The target was a DUF1801 domain-containing protein from Chloroflexota. Its site was a face of β-strands and adjoining loops, where aromatic side chains lay among charged and small polar ones.

Target sequence: MSEAIKDFIESINQDWQAKVCRQLDQTIREAIPDVEARIQYKKPHYLKNGKYAAVYGTAKGWVSFTIFNATSLQPPSDRFEASENGDRITLKILENQDVDYAQLGQMLKEAAATIG

The binder was a 126-residue nanobody, which started as: QVQLVESGGGLVQPGGSLRLSCAASGFTFSSFPIQAMGWFRQAPGQGLEAVAAIDLGDDSTYYADSVKGRFTISRDNSKNTLYLQMNSLRAEDTAVYYCAASLTFPPLPSRYYDYWGQGTLVTVSS

Computed backbone of the complex, before any changes:
């Protein structure tokens, strides 16, 4: 975990959101071993070869997580929203919802494989 | 079905002011995973230029250097409407202005905006 991401997560006031963000960071880094992480516009951004692979951030009542380069993916449930042209998938994570991080990791791996 | 409809364009003299509105339907600013809204503009013979963006989660705002201090982006959740207040208008502000929305956090290149209005023309005539 980079220092910038660690500082972002430590600044999160709600413990459940901090736990989700730690799990997302771990899941992204395991799925995309060469990923570069940075804070852009107050949110963790993850890049492969200079292109966006993933982003997450917190809102008052949820954590939002977006997978880029998702054209080959299908949303696995109605909790995922695909962008209009299908190149991104977003999951809104609410308090006390189970998150299948293994599923997210597989989705990330498949999407990032399309990044040069 | 998400729709964005701009209004408030028109003819204005240099130094004047204009307020654009973007009425959204098919989602609410607080309940769908729209993360960003913004304004883009296109002058005749030019590409799209990002003007302003707002993060719907925390109200952070972002502006192009050419409009900082003159333009203000805002929203009214009760009316499901995004605004662009344009002050101290100049001839180079003449363009078609587009409202746009994204599932992804701002600021973003135009290709990451998922929903677009049809545009409203602003003409600043000297």
């Amino acid at each position: 975990m980079s220092e910038a991401i660690k500082d972002f997560i430590e600044s999160i006031n709600q413990d459940w959101q901090a736990k989700v963000c730690r799990q997302l960071d771990q899941t992204i880094r395991e799925a995309i071993p060469d990923v570069e992480a940075r804070i852009q516009y107050k949110k963790p951004h993850y890049l492969k070869n200079g292109k966006y692979a993933a982003v997450y951030g917190t809102a008052k009542g949820w954590v939002s997580f977006t997978i880029f380069n998702a054209t080959s993916l299908q949303p696995p449930s109605d909790r995922f929203e695909a962008s209009e042209n299908g190149d991104r998938i977003t999951l809104k994570i609410l308090e006390n919802q189970d998150v299948d991080y293994a599923q997210l990791g597989q989705m990330l791996k498949e999407a990032a494989a399309t990044i040069g | 079905q998400v729709q964005l409809v701009e209004s408030g364009g028109g003819l204005v003299q240099p130094g004047g002011s204009l307020r654009l509105s973007c009425a959204a339907s098919g989602f609410t600013f607080s309940s769908f995973p729209i993360q960003a809204m913004g304004w883009f503009r296109q002058a005749p013979g030019q590409g799209l230029e990002a003007v302003a963006a707002i993060d719907l989660g925390d109200d952070s705002t972002y502006y192009a250097d050419s409009v900082k201090g003159r333009f203000t982006i805002s929203r009214d959740n009760s009316k499901n409407t995004l605004y662009l207040q344009m002050n101290s208008l100049r001839a180079e502000d003449t363009a078609v202005y587009y409202c746009a929305a994204s599932l992804t956090f701002p600021p973003l290149p135009s290709r990451y905006y998922d929903y677009w209005g049809q545009g409203t023309l602003v003409t600043v005539s000297s």

Nothing was tested at the bench, and all structures and effects on binding are a model's predictions. Residues are numbered sequentially along each chain, without an antibody scheme. All substitutions were in the binder, and each design was built on and compared with the current lead, initially the starting nanobody.

Design 1 combined p.Gln35Ser in CDR1 with p.Asp58Tyr in CDR2. Gln35 had hydrogen-bonded to target Ser64, and Asp58 had grazed target Lys43. The prediction was that this was probably a worse binder. No reliable placement on the target emerged. Serine may have been too short to keep the hydrogen bond, but the two effects could not be separated.

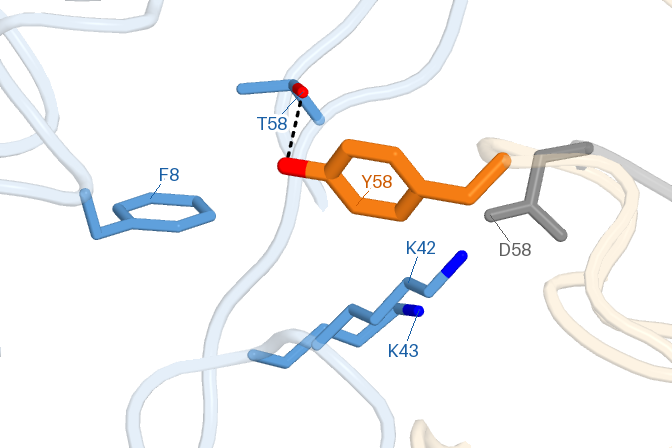
The p.Asp58Tyr substitution with target Lys42, Lys43 and Thr58, showing the old side chain in gray, the new one in orange and target residues in blue. Dashes in these pictures mark polar contacts in a single prediction; the description keeps to bonds found in a majority of the models.

Design 2 paired p.Ser31Gln in CDR1 with p.Tyr112Glu in CDR3. Ser31 had only brushed target Lys92, whereas Tyr112 had rested against target Tyr52, Phe68 and Arg88, with a backbone hydrogen bond to that arginine. Carrying both substitutions, the modelled complex appeared far less stable than that of the current lead. Its geometry was uncertain, although a carboxylate would plausibly be a poor replacement for a ring among aromatic neighbours.

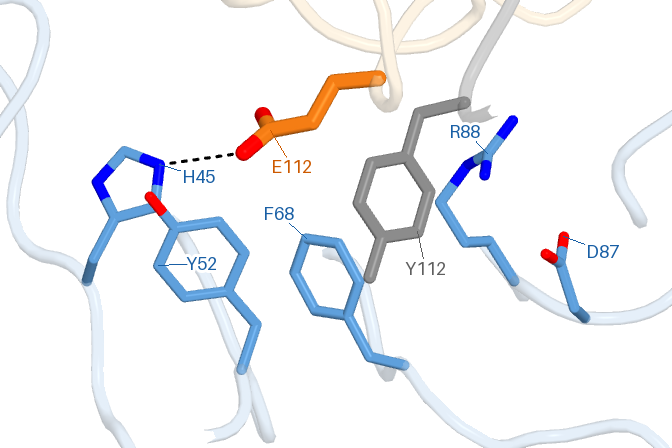
The p.Tyr112Glu substitution with target Tyr52, Phe68, Asp87 and Arg88.

Design 3 introduced p.Leu103Asp and p.Tyr112Phe, both in CDR3. Leu103 had lain against target Glu81 and Ser83, and Tyr112 against target Tyr52, Phe68 and Arg88. The variant was predicted to bind the target worse, and its contacts could not be assigned. Because phenylalanine kept the ring, repulsion between Asp103 and target Glu81 was a reasonable suspect, though the missing hydroxyl could also have mattered.

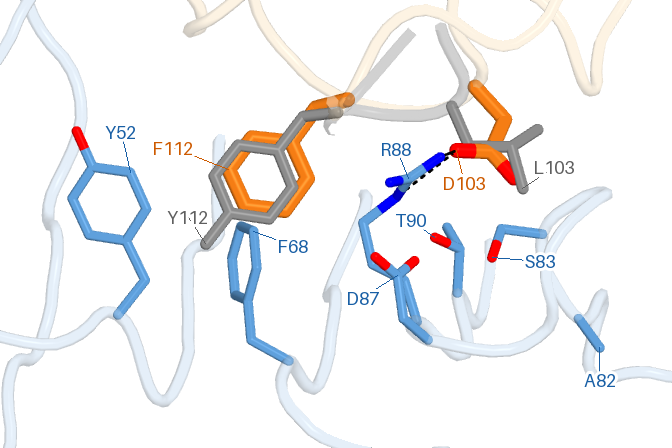
The p.Tyr112Phe and p.Leu103Asp substitutions with target Tyr52, Phe68, Ser83 and Arg88.

Design 4 carried p.Tyr62Ile in CDR2 and p.Asp114Gln in CDR3. Tyr62 had leaned on target Tyr41, while Asp114 had formed a salt bridge with target Arg88 despite lying near target Asp87. Relative to the current lead, the pair was predicted to be strongly detrimental to binding. No dependable structure resulted. Losing the bridge and the ring may have outweighed any relief of repulsion between the aspartates.

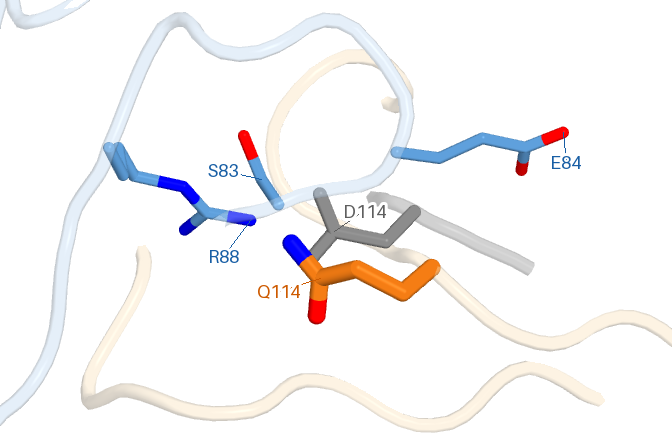
The p.Asp114Gln substitution with target Ser83, Glu84 and Arg88.

Design 5 joined p.Pro33Gly in CDR1 to p.Phe105Glu in CDR3. Pro33 had touched target Glu81, and Phe105 had covered target Lys43, Val55, Tyr56, Gly57 and Ser64. Set against the current lead, the variant was computed to be a weaker binder. Its orientation was unresolved, but burying a charge on this largely uncharged strand surface would probably be costly.

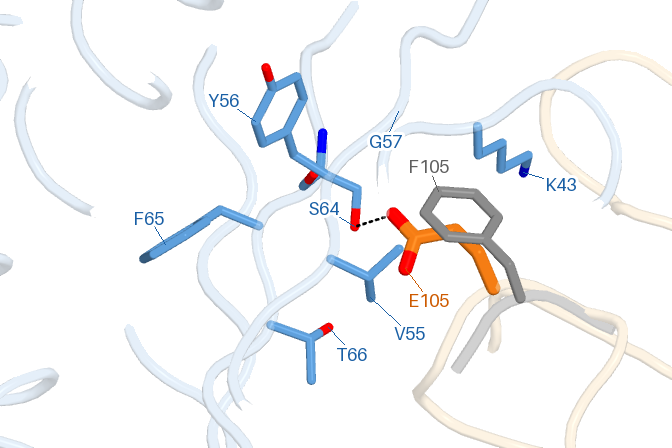
The p.Phe105Glu substitution with target Lys43, Val55, Gly57 and Ser64.

Design 6 comprised p.Phe32Glu in CDR1 and p.Leu103Tyr in CDR3. Both original residues had contacted target Glu81, and Leu103 also met target Ser83. The model marked it as probably a worse binder and gave no trustworthy arrangement. Like charges meeting at target Glu81, or crowding by the tyrosine, could have been responsible.

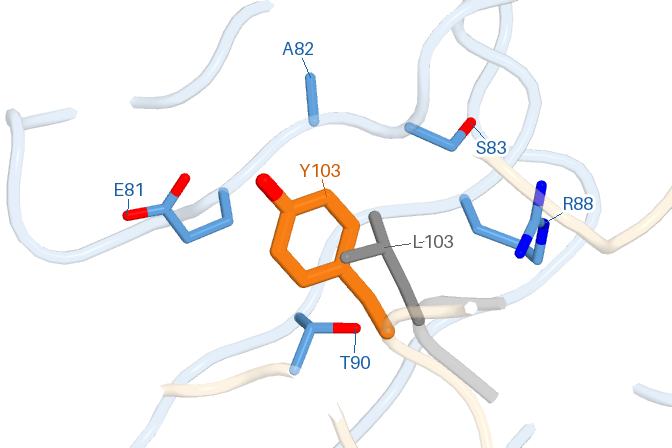
The p.Leu103Tyr substitution with target Glu81, Ser83, Arg88 and Thr90.

Design 7 made the single substitution p.Phe29Val, at a CDR1 position with no persistent target contact. With it, the modelled complex appeared about as stable as that of the current lead, which was retained. Val29 just reached target Lys92, and binder Asp58 gained a salt bridge to target Lys43 without evident net benefit. The ring at position 29 thus seemed to contribute little.

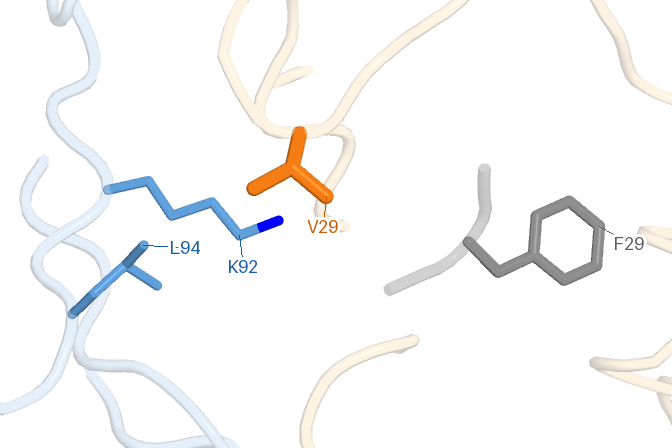
The p.Phe29Val substitution with target Lys92 and Leu94, the old binder superimposed on the new pose.

Design 8 placed p.Thr104Glu and p.Phe105Glu side by side in CDR3. Thr104 had touched target Phe68 and hydrogen-bonded to target Arg88, while Phe105 had lain over the strand around target Gly57. The variant was expected to bind worse, and no well-defined complex was obtained. Target Lys43 and Arg88 offered positive charges nearby, but these apparently could not repay the loss of packing.

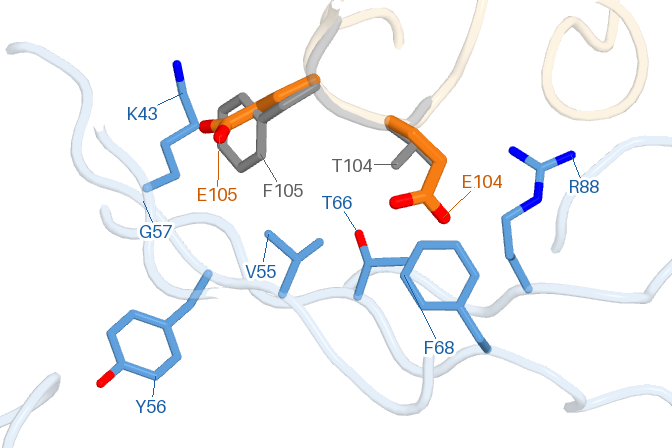
The p.Phe105Glu and p.Thr104Glu substitutions with target Lys43, Val55, Phe68 and Arg88, the variant superimposed on the earlier design's pose.

Design 9 combined p.Ser31Gln with p.Phe105Glu, replacing a glancing contact with target Lys92 and the ring spanning target Lys43 to Ser64. The pair was predicted to be detrimental to binding, and the binding mode was again unclear. Glu105 was common to three weakened designs with different partners, which implicated it without isolating it.

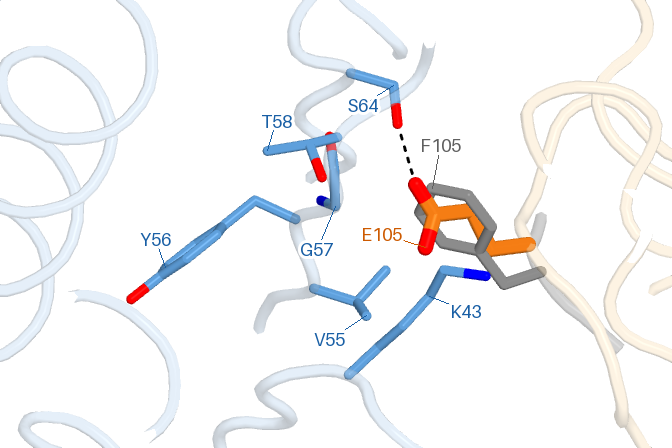
The p.Phe105Glu substitution with target Lys43, Tyr56, Gly57 and Thr58.

Design 10 carried p.Tyr62Leu and p.Tyr112Pro. The first tyrosine had met target Tyr41, and the second target Tyr52, Phe68 and Arg88. Beside the current lead, this was a weaker predicted binder, with no settled position on the target. Both rings were gone, and proline, which restricts the backbone and lacks an amide hydrogen, may also have disturbed the backbone bond to target Arg88.

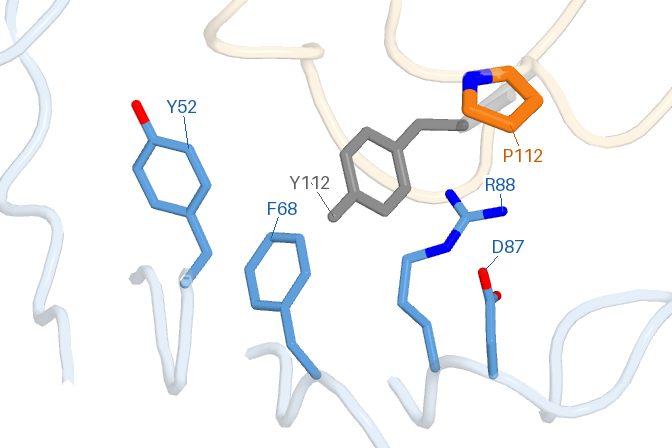
The p.Tyr112Pro substitution with target Tyr52, Phe68 and Arg88.

Design 11 introduced p.Phe105Leu and p.Pro106Ile in CDR3. Phe105 had covered target Lys43, Val55, Tyr56, Gly57 and Ser64, while Pro106 had scarcely reached target Tyr41. By prediction this was probably a far better binder, and it became the current lead. Leu105 kept only target Lys43, but Ile106 settled against target His45, Tyr52 and Phe68. Binder Asp58 formed a salt bridge with target Lys43, binder Tyr62 hydrogen-bonded to the backbone of target Tyr41, and binder Thr104 pressed against target Arg88, while binder Leu103 left target Glu81. Hydrophobic coverage of the aromatic patch was a likely source of the gain, though neither substitution was tested alone.

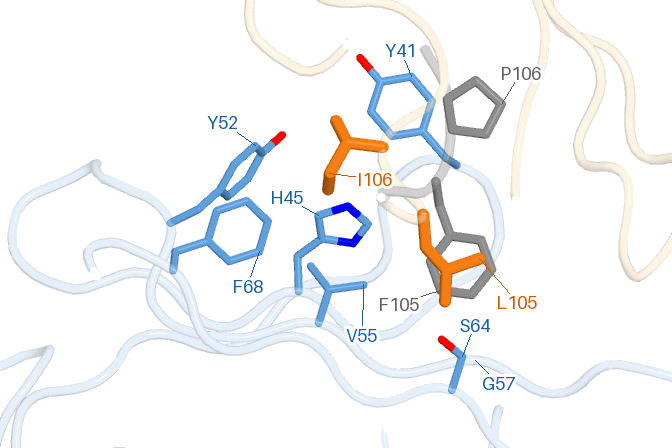
The p.Phe105Leu and p.Pro106Ile substitutions with target His45, Tyr52, Val55 and Phe68.

Design 12 added p.Ser30Glu in CDR1 and the reversion p.Leu105Phe. Ser30 had skimmed target Trp62, and Leu105 had contacted target Lys43. The computed complex appeared about as stable as that of the current lead, and neither substitution was kept. Glu30 remained peripheral, while Phe105 recovered target Tyr56, Gly57 and Ser64. Among other shifts, binder Ser31 gained a backbone hydrogen bond to target Lys92, and binder Phe32 lost target Thr90 and Lys92. Unless Glu30 masked a difference, either residue served at 105, pointing to Ile106 for the preceding gain.

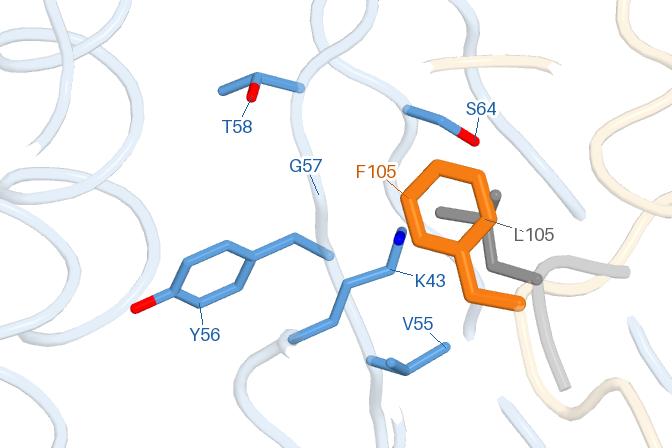
The p.Leu105Phe substitution with target Lys43, Tyr56, Gly57 and Ser64.

Design 13 made only p.Tyr62Phe in CDR2. Tyr62 had both rested on target Tyr41 and hydrogen-bonded to its backbone. The variant was predicted to bind the target better and became the current lead. Phe62 kept the packing without the hydrogen bond, so the contacts did not explain the improvement. Possibly the hydroxyl had cost more to remove from water than its bond returned.

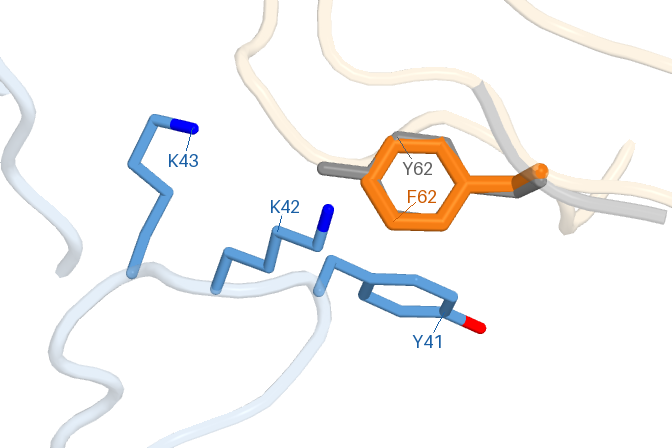
The p.Tyr62Phe substitution with target Tyr41, Lys42 and Lys43.

Design 14 replaced two prolines through p.Pro33Gly in CDR1 and p.Pro107Met in CDR3. They had contacted target Glu81 and Tyr41, respectively. The pair was computed to be beneficial for binding, and both were carried forward. Gly33 hardly met target Glu81, whereas Met107 extended across target Tyr41, Tyr52 and Phe68. Binder Phe32, Phe62 and Leu105 picked up target Trp62, Lys42 and Val55, respectively. Binder Ile106 gave up target Tyr41 and His45, and binder Leu103 lost a backbone hydrogen bond to target Thr90. The flexible methionine plausibly suited the aromatic patch, although a freer CDR1 may have contributed.

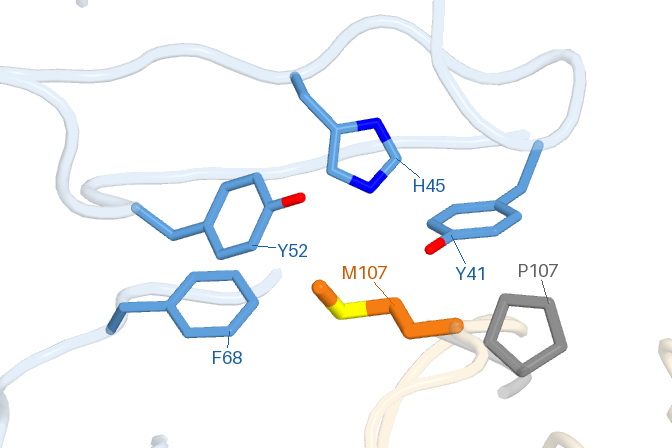
The p.Pro107Met substitution with target Tyr41, His45, Tyr52 and Phe68.

Design 15 introduced p.Ser102Tyr in CDR3, where the serine had lightly touched target Arg88. Set against the current lead, it was predicted to be a far weaker binder. Tyr102 made only marginal contact with target Phe68 and Arg88. Binder Ile106 regained target Tyr41, but binder Thr104 lost its hydrogen bond to target Arg88, and binder Phe32 left target Thr90. The bulky ring seemed to unsettle its neighbours while adding little itself.

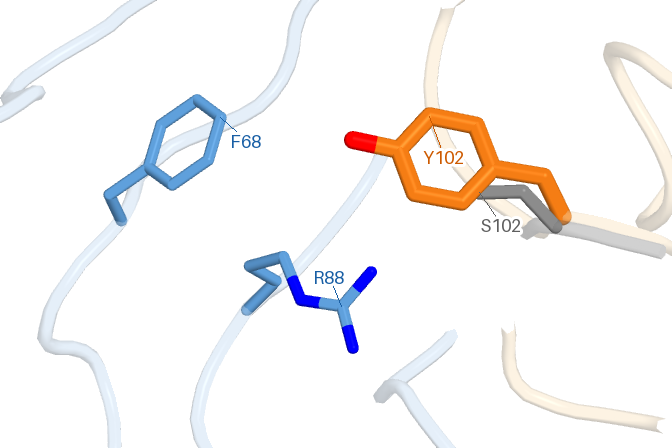
The p.Ser102Tyr substitution with target Phe68 and Arg88.

Design 16 paired p.Asp58Tyr with p.Thr104Ser. Asp58 had formed a salt bridge with target Lys43, and Thr104 had fitted against target Thr66, Phe68 and Arg88, hydrogen-bonding to the arginine. The model indicated that this was probably a much worse binder. Tyr58 lay against target Thr58, Ala59 and Lys60, and Ser104 kept only the hydrogen bond. The nanobody shifted, its Phe32 leaving target Trp62 and Thr90 and its Phe62 leaving target Lys42. Loss of the charge pair, of threonine's methyl group, or of both could account for the result.

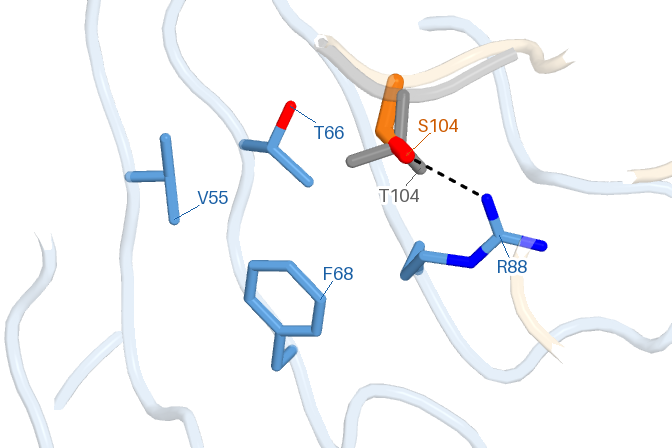
The p.Thr104Ser substitution with target Val55, Thr66, Phe68 and Arg88.

Design 17 combined p.Ser60Glu in CDR2 with p.Leu105Trp in CDR3. Ser60 had grazed target Lys42 and Lys43, and Leu105 had sat on target Lys43, Val55, Tyr56 and Ser64. Carrying both, the modelled complex appeared far less stable than that of the current lead. Glu60 formed a salt bridge with target Lys42, and Trp105 traded target Val55 and Tyr56 for target Gly57, Thr58 and Ala59. Binder Ile106 gained target Tyr52 and Phe68, but binder Phe32 and Phe62 suffered the same losses as in design 16. The indole may have been too large, or Glu60 may have drawn the lysine away from Phe62.

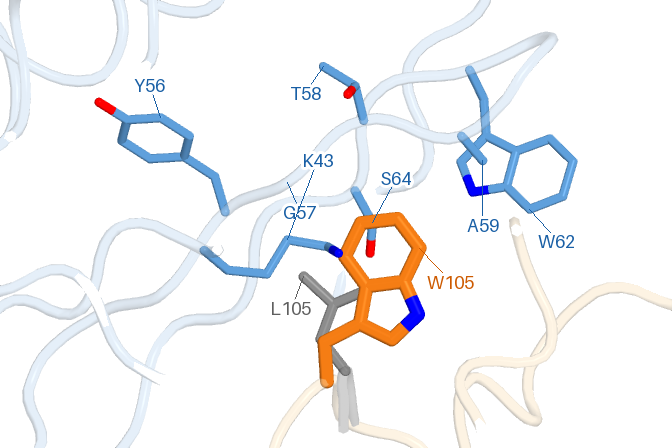
The p.Leu105Trp substitution with target Lys43, Gly57, Thr58, Ala59 and Ser64.

Design 14 was the best overall, carrying p.Pro33Gly, p.Tyr62Phe, p.Phe105Leu, p.Pro106Ile and p.Pro107Met. It was predicted to bind far better than the starting nanobody, with a confidently modelled interface.

Its sequence was: QVQLVESGGGLVQPGGSLRLSCAASGFTFSSFGIQAMGWFRQAPGQGLEAVAAIDLGDDSTFYADSVKGRFTISRDNSKNTLYLQMNSLRAEDTAVYYCAASLTLIMLPSRYYDYWGQGTLVTVSS

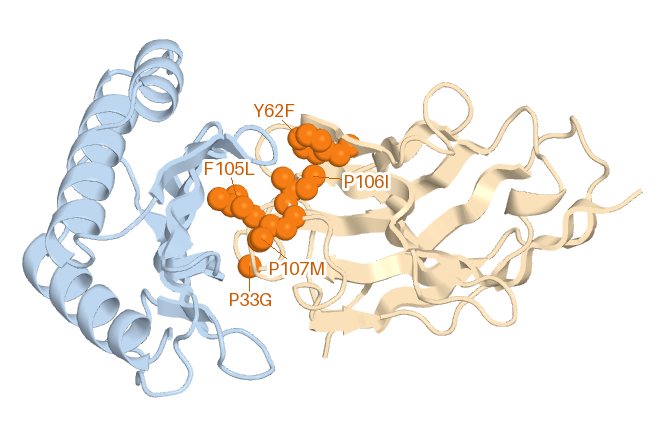
The final complex, with the target in pale blue, the binder in pale orange and side chains that differ from the start as orange spheres.

Overall, the predictions favoured a hydrophobic CDR3 spread over the target's strands and aromatic patch. This meant leucine or phenylalanine at binder position 105, near target Lys43 and Ser64, with Met107 and Tyr112 against target Tyr52 and Phe68. Ile106 accompanied the largest gain, although Met107 later occupied much of the same patch. On the flanks, the favoured binder placed Phe62 on target Tyr41 and Lys42, Phe32 on target Trp62, Thr90 and Lys92, and Leu103 on target Ser83.

The predictions also favoured keeping the polar anchors: binder Asp55 and Asp58 at target Lys43, binder Thr104 and Asp114 at target Arg88, binder Gln35 at target Ser64, and binder Tyr115 at target Glu84. They most directly disfavoured replacing the small serine at binder position 102 with tyrosine. On the weaker evidence of paired substitutions, they also argued against acidic residues at binder positions 32, 103, 104, 105 and 112, tryptophan at 105, proline at 112, aliphatic residues at 62, and removal of the aspartates at 58 and 114.